# Designing a minibinder against a Mycoplasma acyl carrier protein

A binder at this site has to cover a nonpolar patch bordered by acidic side chains. Burying leucine, isoleucine and methionine is generally favorable, but stripping water from a nearby carboxylate is costly unless it finds a new partner. The target is an acyl carrier protein from an unclassified Mycoplasma, and the binder is a helical protein of 93 residues. Every structure and binding outcome here is computed rather than measured.

Target sequence: MSLDYQKWIISQIERLSKKKVEYDAYIKDINIDSLDLAEVIINLEEKYGIVISDEEIMNIEKVKDVLELVSKKVDEK

Starting binder: EEEFMEEEEEEEEDDAIDDFVREFLDFLREIVRRVEDGDDKRTRDELEKEFFLFFIRFLRFARRHGIHRDRVRDKFRRFLEEFEAIIPIKKNQ

A model of the two together, with the target as the first chain:
């Protein structure tokens, strides 16, 4: 059941970008600070009790990549 | 099983933070030397990635040691200001 955390994650990104964020948007196009993105990632680790590797973080290009990664990590628990 | 943190010495937290940042400073000096040759955009992109990953590790370090994120962010910001005079790092183009 992934909808609850998808909505929460998107809302966190929308707060930082100050505009609607599409599921398949490139993160570089939604105009958020990379430091803000790093904090979102850490918040996701804390909220869901998951660990995201450095390699996985470097492969994030789109909003959906974050959502799919969190879903995968949560399912692996 | 039992987690007990009774360290109220702010100087020890600042020392641990400063040690962590100093290790990253040493690593950056090696990369800055390569960038000062002035010809490799890949090196600048890698530097931005290293700052991003370092900040991730810094936040994880703070979580592990019970350090407030505001203190970590303040140290990191001062660190970045010092290095912007040497290497401009782009934020959102």
């Amino acid at each position: 059941m992934s909808l609850d955390y998808q909505k929460w994650i998107i809302s966190q990104i929308e707060r930082l970008s100050k505009k609607k964020v599409e599921y398949d948007a490139y993160i570089k196009d939604i105009n958020i600070d990379s430091l803000d993105l790093a904090e979102v990632i850490i918040n996701l680790e804390e909220k869901y009790g998951i660990v995201i590797s450095d390699e996985e973080i470097m492969n994030i290009e789109k909003v959906k990549d974050v959502l799919e990664l969190v879903s995968k990590k949560v399912d692996e628990k | 099983e039992e987690e007990f943190m009774e360290e109220e010495e702010e100087e020890e937290e600042d020392d641990a933070i400063d040690d962590f940042v100093r290790e990253f400073l040493d690593f950056l000096r090696e990369i800055v030397r390569r960038v000062e040759d002035g010809d490799d955009k890949r090196t600048r992109d890698e530097l931005e990635k290293e700052f991003f990953l370092f900040f991730i590790r810094f936040l994880r370090f703070a979580r592990r040691h019970g350090i407030h994120r505001d203190r970590v962010r303040d140290k990191f910001r001062r660190f970045l200001e010092e290095f912007e005079a040497i290497i401009p790092i782009k934020k959102n183009q």

In the starting model, binder helix 2 lies across target L35, L37, A38, I41, I42, I57 and M58. Arginines from helices 2 and 3 reach target E39, E45, E46 and D54. Throughout, residues belong to the binder unless labelled as the target's. Each candidate is made from, and compared with, the incumbent: the best design so far.

## F to V at position 52

This variant brings a gain in predicted affinity. F52, on helix 2, spreads across target S34, L37, A38, I41 and I57, whereas valine reaches only the first two. Elsewhere, R77 gains a salt bridge to target D36, and R57 loses one to target D54. The smaller side chain may let the helix settle more comfortably, despite touching less. This candidate becomes the incumbent.

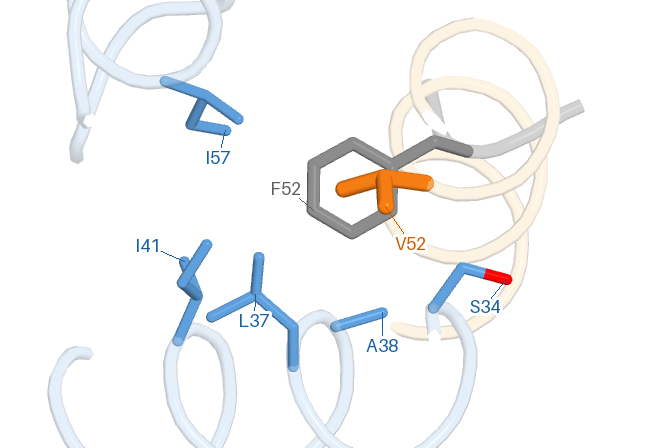
F to V at position 52, with the old side chain gray, the new one orange, and target S34, L37, A38, I41 and I57 blue. Here and below, any dashes link polar atoms that lie close in one sampled model; the description keeps to bonds found in a majority of the models.

## L to I at position 53

Put simply, this substitution is predicted to leave the binder sticking about as tightly as before. Both isomers rest against target D54, I57 and M58, so moving the branch point seems to matter little here. The incumbent stays.

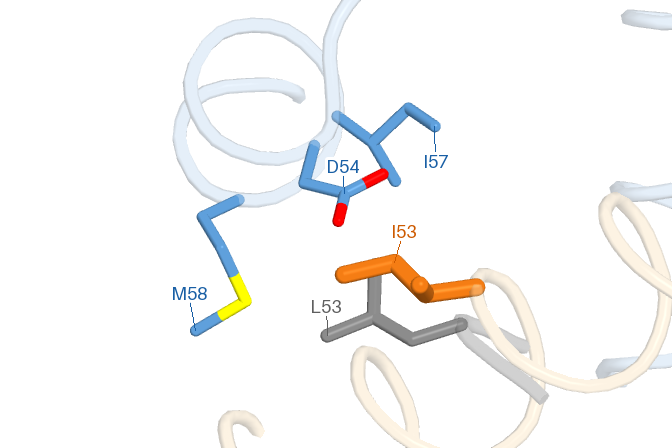
L to I at position 53, beside target D54, I57 and M58.

## F to R at position 55

As for arginine at 55, the binder ends up binding far worse in the prediction. F55 covers target S34 and L35 from helix 2, but the candidate cannot be placed reliably, so its contacts are unknown. A charged group is plausibly a poor replacement for a ring lying against leucine. F55 stays.

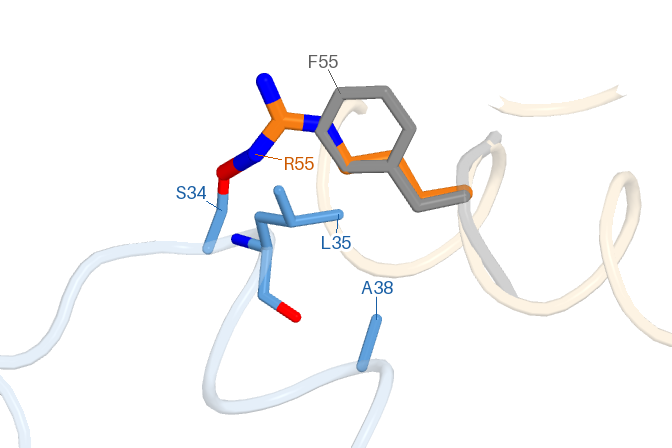
F to R at position 55, beside target S34, L35 and A38.

## R to I at position 60, R to F at position 63, R to M at position 69

Here's what this trio does: it sharply lowers predicted affinity. In the incumbent, R60 and R63 pair with target E45, while R69 engages target N43 and E46. The candidate has no dependable binding geometry. Nonpolar replacements probably leave the acidic border without partners, although no single substitution can be blamed. None is kept.

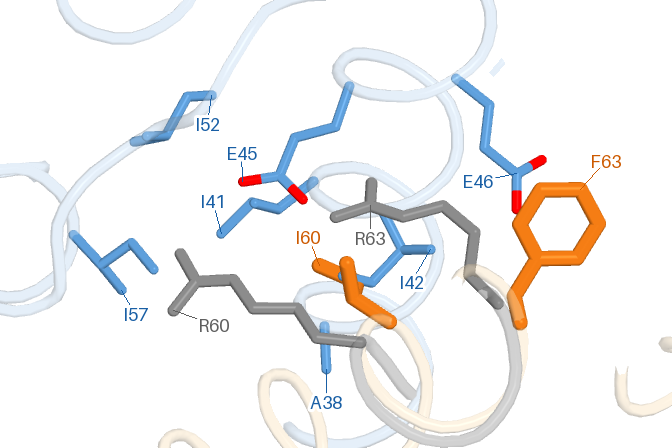
R to I at position 60 and R to F at position 63, overlaid on the incumbent's pose near target I42, E45, E46 and I52.

## I to L at position 56, L to Q at position 59, R to A at position 60

The predicted outcome, relative to the incumbent, is a large loss. L56 keeps isoleucine's partners, and Q59 retains target I42 but loses target A38. Alanine gives up everything R60 supplies: contact with target I42, a salt bridge to target E45 and a hydrogen bond to the backbone of target I52. That is the likeliest cause, though it is not isolated. The incumbent stays.

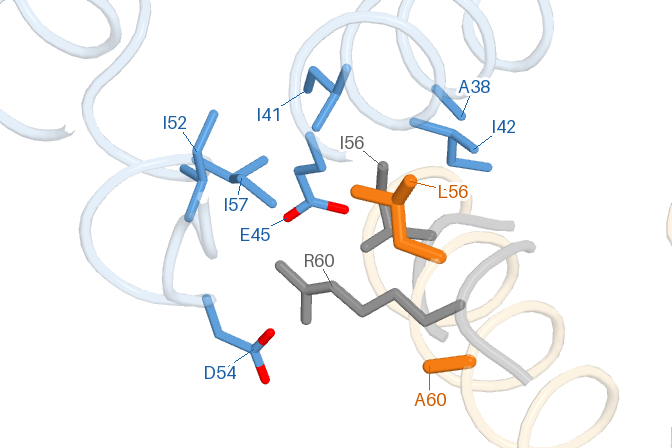
I to L at position 56 and R to A at position 60, near target A38, I41, I42, E45 and I52.

## L to I at position 53, R to K at position 63, R to K at position 73

So, this candidate versus the incumbent: they are predicted to bind about equally. I53 keeps the same neighbors, K63 pairs with target E46 instead of target E45, and K73 preserves the bridge to target E39. Conserving positive charge appears sufficient in this setting. Nothing is carried forward.

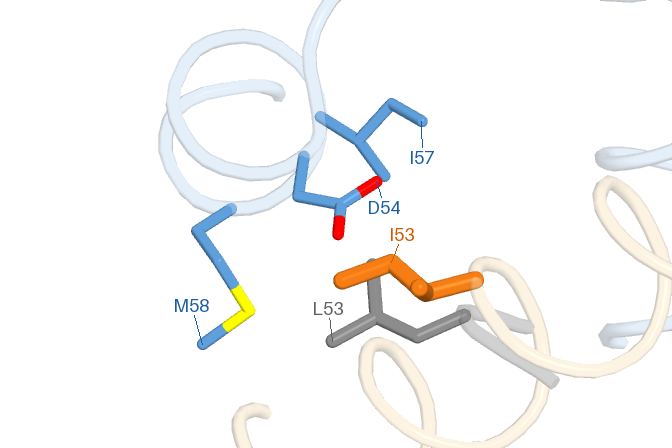
L to I at position 53, with target D54, I57 and M58.

## D to N at position 45, L to F at position 53, R to A at position 77

This variant shows a loss of predicted affinity. N45 drops a marginal contact with target K28, and A77 gives up salt bridges to target D33 and D36. F53 meets the same residues as leucine, with more bulk. Either lost charge pairing or crowding could be responsible. The incumbent stays.

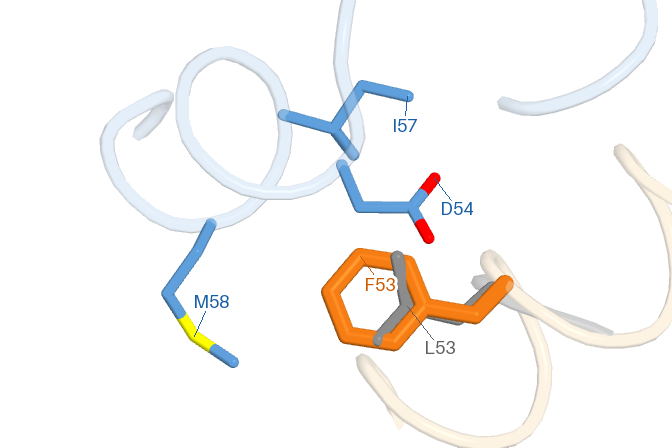
L to F at position 53, beside target D54, I57 and M58.

## D to T at position 39, I to A at position 56, R to Y at position 69

Put simply, these substitutions make the modelled binder stick more tightly. Loop position 39 has no lasting target contact in either form. I56 presses into target A38, I41, I42 and I57, a patch that alanine only grazes. Y69 lies against target E39, replacing arginine's polar links to target N43 and E46.

V52 now reaches target I57, suggesting that less bulk at 56 lets helix 2 reseat, although the credit cannot be divided. All three substitutions enter the new incumbent.

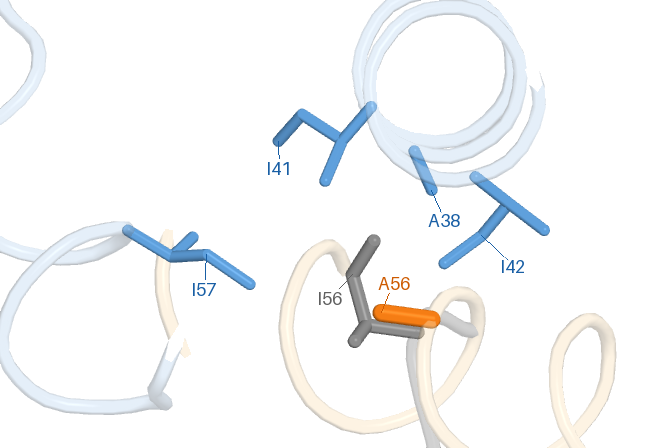
I to A at position 56, facing target A38, I41, I42 and I57.

## L to I at position 53, L to E at position 59

As for this pair, the binder is predicted to end up binding better. I53 keeps leucine's partners, while E59 retains target I42 and releases target A38 and E39. Elsewhere, D45 and R57 form salt bridges with target K28 and D54 respectively, and F76 meets target L35.

The local contacts do not explain why a glutamate suits this acidic surface; a small shift across the interface may be involved. Both substitutions are carried forward.

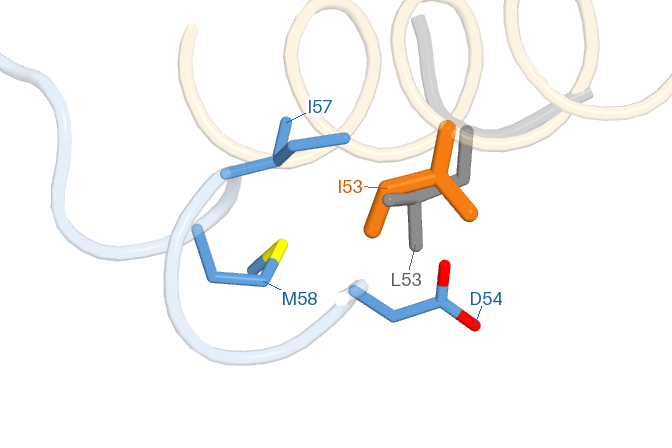
L to I at position 53, against target D54, I57 and M58.

## E to V at position 59

Here's what valine at 59 does: it keeps predicted affinity about unchanged. Both side chains touch target I42, so the negative charge appears dispensable. Salt bridges to target K28, D54 and E61 disappear, perhaps offset by new hydrogen bonds to target E39 and the backbone of target I60. E59 stays.

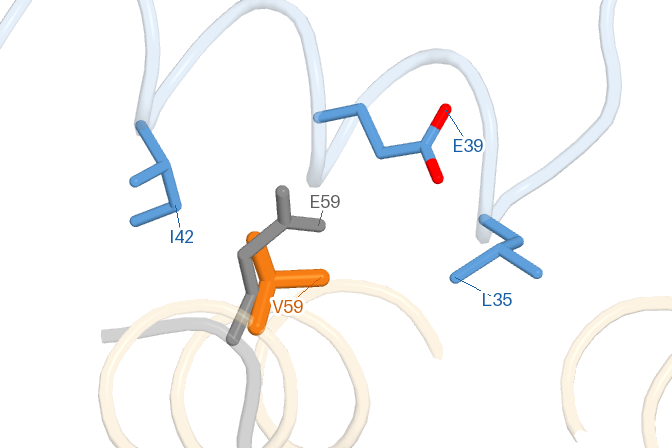
E to V at position 59, near target L35, E39 and I42.

## I to L at position 53, H to A at position 68, R to E at position 77

Against the incumbent, the computed binding outcome is a large loss. Position 53 keeps its neighbors, and loop position 68 stays out of steady contact. R77 only brushes target L35, whereas E77 rests on it and brings negative charge close to target D33. Repulsion is a plausible contributor, alongside the lost contacts of R57 with target D54 and L80 with target D33. None is kept.

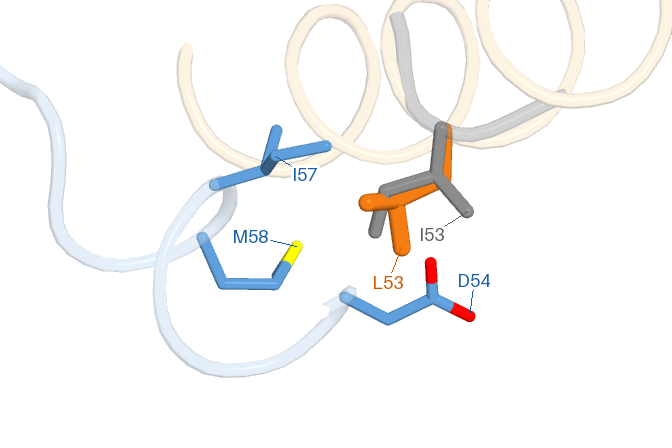
I to L at position 53, beside target D54, I57 and M58.

## F to L at position 55, L to Q at position 80

So, this pair versus the incumbent: the candidate is expected to bind more weakly. L55 still touches target S34 and L35. On helix 3, Q80 stays against target D33 but trades nonpolar contact with target L35 for a hydrogen bond to its backbone, while E84 approaches the like-charged target D33. Poorer coverage of target L35 may contribute. The incumbent stays.

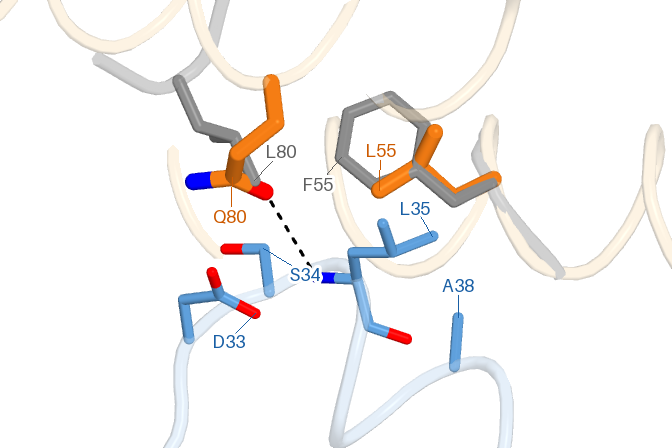
F to L at position 55 and L to Q at position 80, near target D33, S34, L35 and A38.

## F to Y at position 51

The tyrosine variant loses predicted affinity. F51 only skims target S34, while Y51 makes fuller contact, and L80 separates from target D33. The added hydroxyl may disturb this edge, but the contacts give no clear explanation. F51 stays.

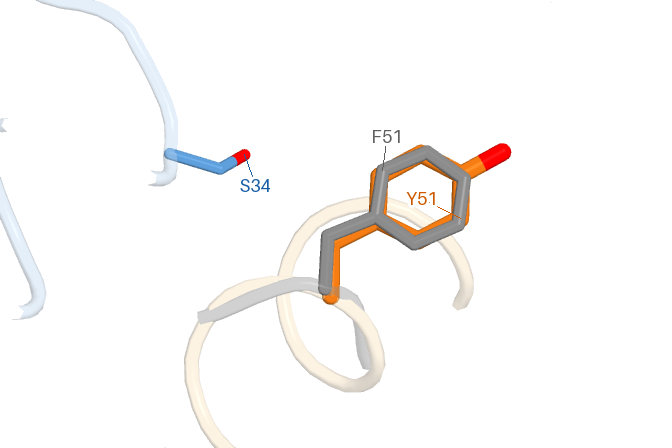
F to Y at position 51, beside target S34.

## E to L at position 3, F to I at position 24, F to L at position 55

Put simply, this combination is predicted to stick far less tightly. Positions 3, in a loop, and 24, in helix 1, lack stable target contacts before and after. L55 retains target S34 and L35 as partners. Leucine may cover them less well than a ring, or the other substitutions may unsettle the binder's fold. The incumbent stays.

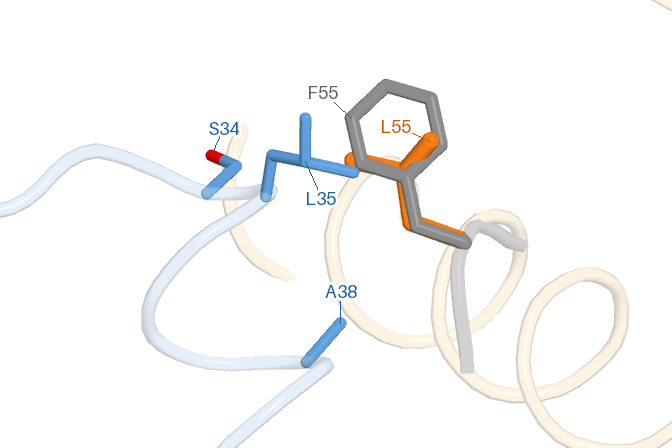
F to L at position 55, beside target S34, L35 and A38.

## K to M at position 49

As for methionine at 49, modelled binding ends up about as good as before. K49, on helix 2, touches target M58, hydrogen-bonds to its backbone and pairs with target E61. Methionine instead nestles among target L37, I57 and M58, apparently an even trade of polar for nonpolar contacts. K49 stays.

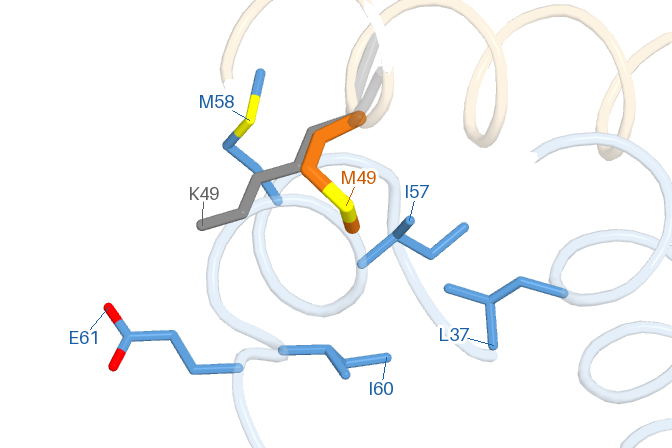
K to M at position 49, near target L37, I57, M58, I60 and E61.

## R to K at position 42, R to K at position 63

Here's what these lysines do: they lower predicted affinity. Neither residue at loop position 42 holds a target contact. K63 keeps target I42 and E46 as partners but loses arginine's hydrogen bond to target N43, and bridges to target K28, D54 and E61 vanish. Because K63 is tolerated in an earlier combination, any preference for arginine probably depends on its surroundings. The incumbent stays.

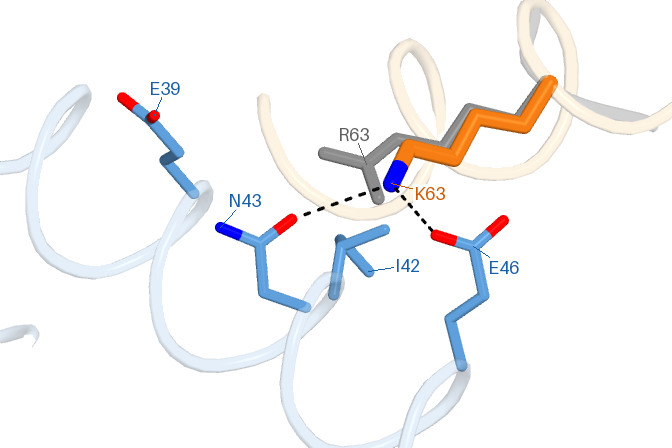
R to K at position 63, near target E39, I42, N43 and E46.

## The resulting design

The overall best design carries T39, V52, I53, A56, E59 and Y69, and is predicted to bind far better than the start.

Final binder: EEEFMEEEEEEEEDDAIDDFVREFLDFLREIVRRVEDGTDKRTRDELEKEFVIFFARFERFARRHGIHYDRVRDKFRRFLEEFEAIIPIKKNQ

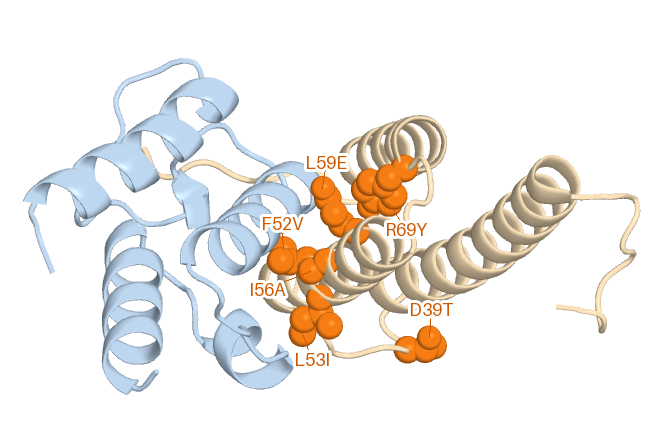
The whole final complex, with the target pale blue, the binder pale orange and side chains that differ from the start as orange spheres.

## What this target wants from a binder

The predictions favor compact nonpolar side chains along the center of helix 2: V52 against target L37, A38 and I57, I53 against target I57 and M58, and A56 against target I42. Only valine's benefit is shown in isolation. Around target L35 they favor larger nonpolar groups, with F55 joined by F76 and L80.

At the border, they favor complementary charges: R57, R60 and R63 facing target D54, E45 and E46, and D45 facing target K28. Position 49 accepts lysine or methionine, and position 59 glutamate or valine.

The predictions disfavor arginine at 55 and tyrosine at 51. Less certainly, because the evidence comes from combined substitutions, they also argue against leucine at 55, removing R60, and placing an acid at 77 beside target D33.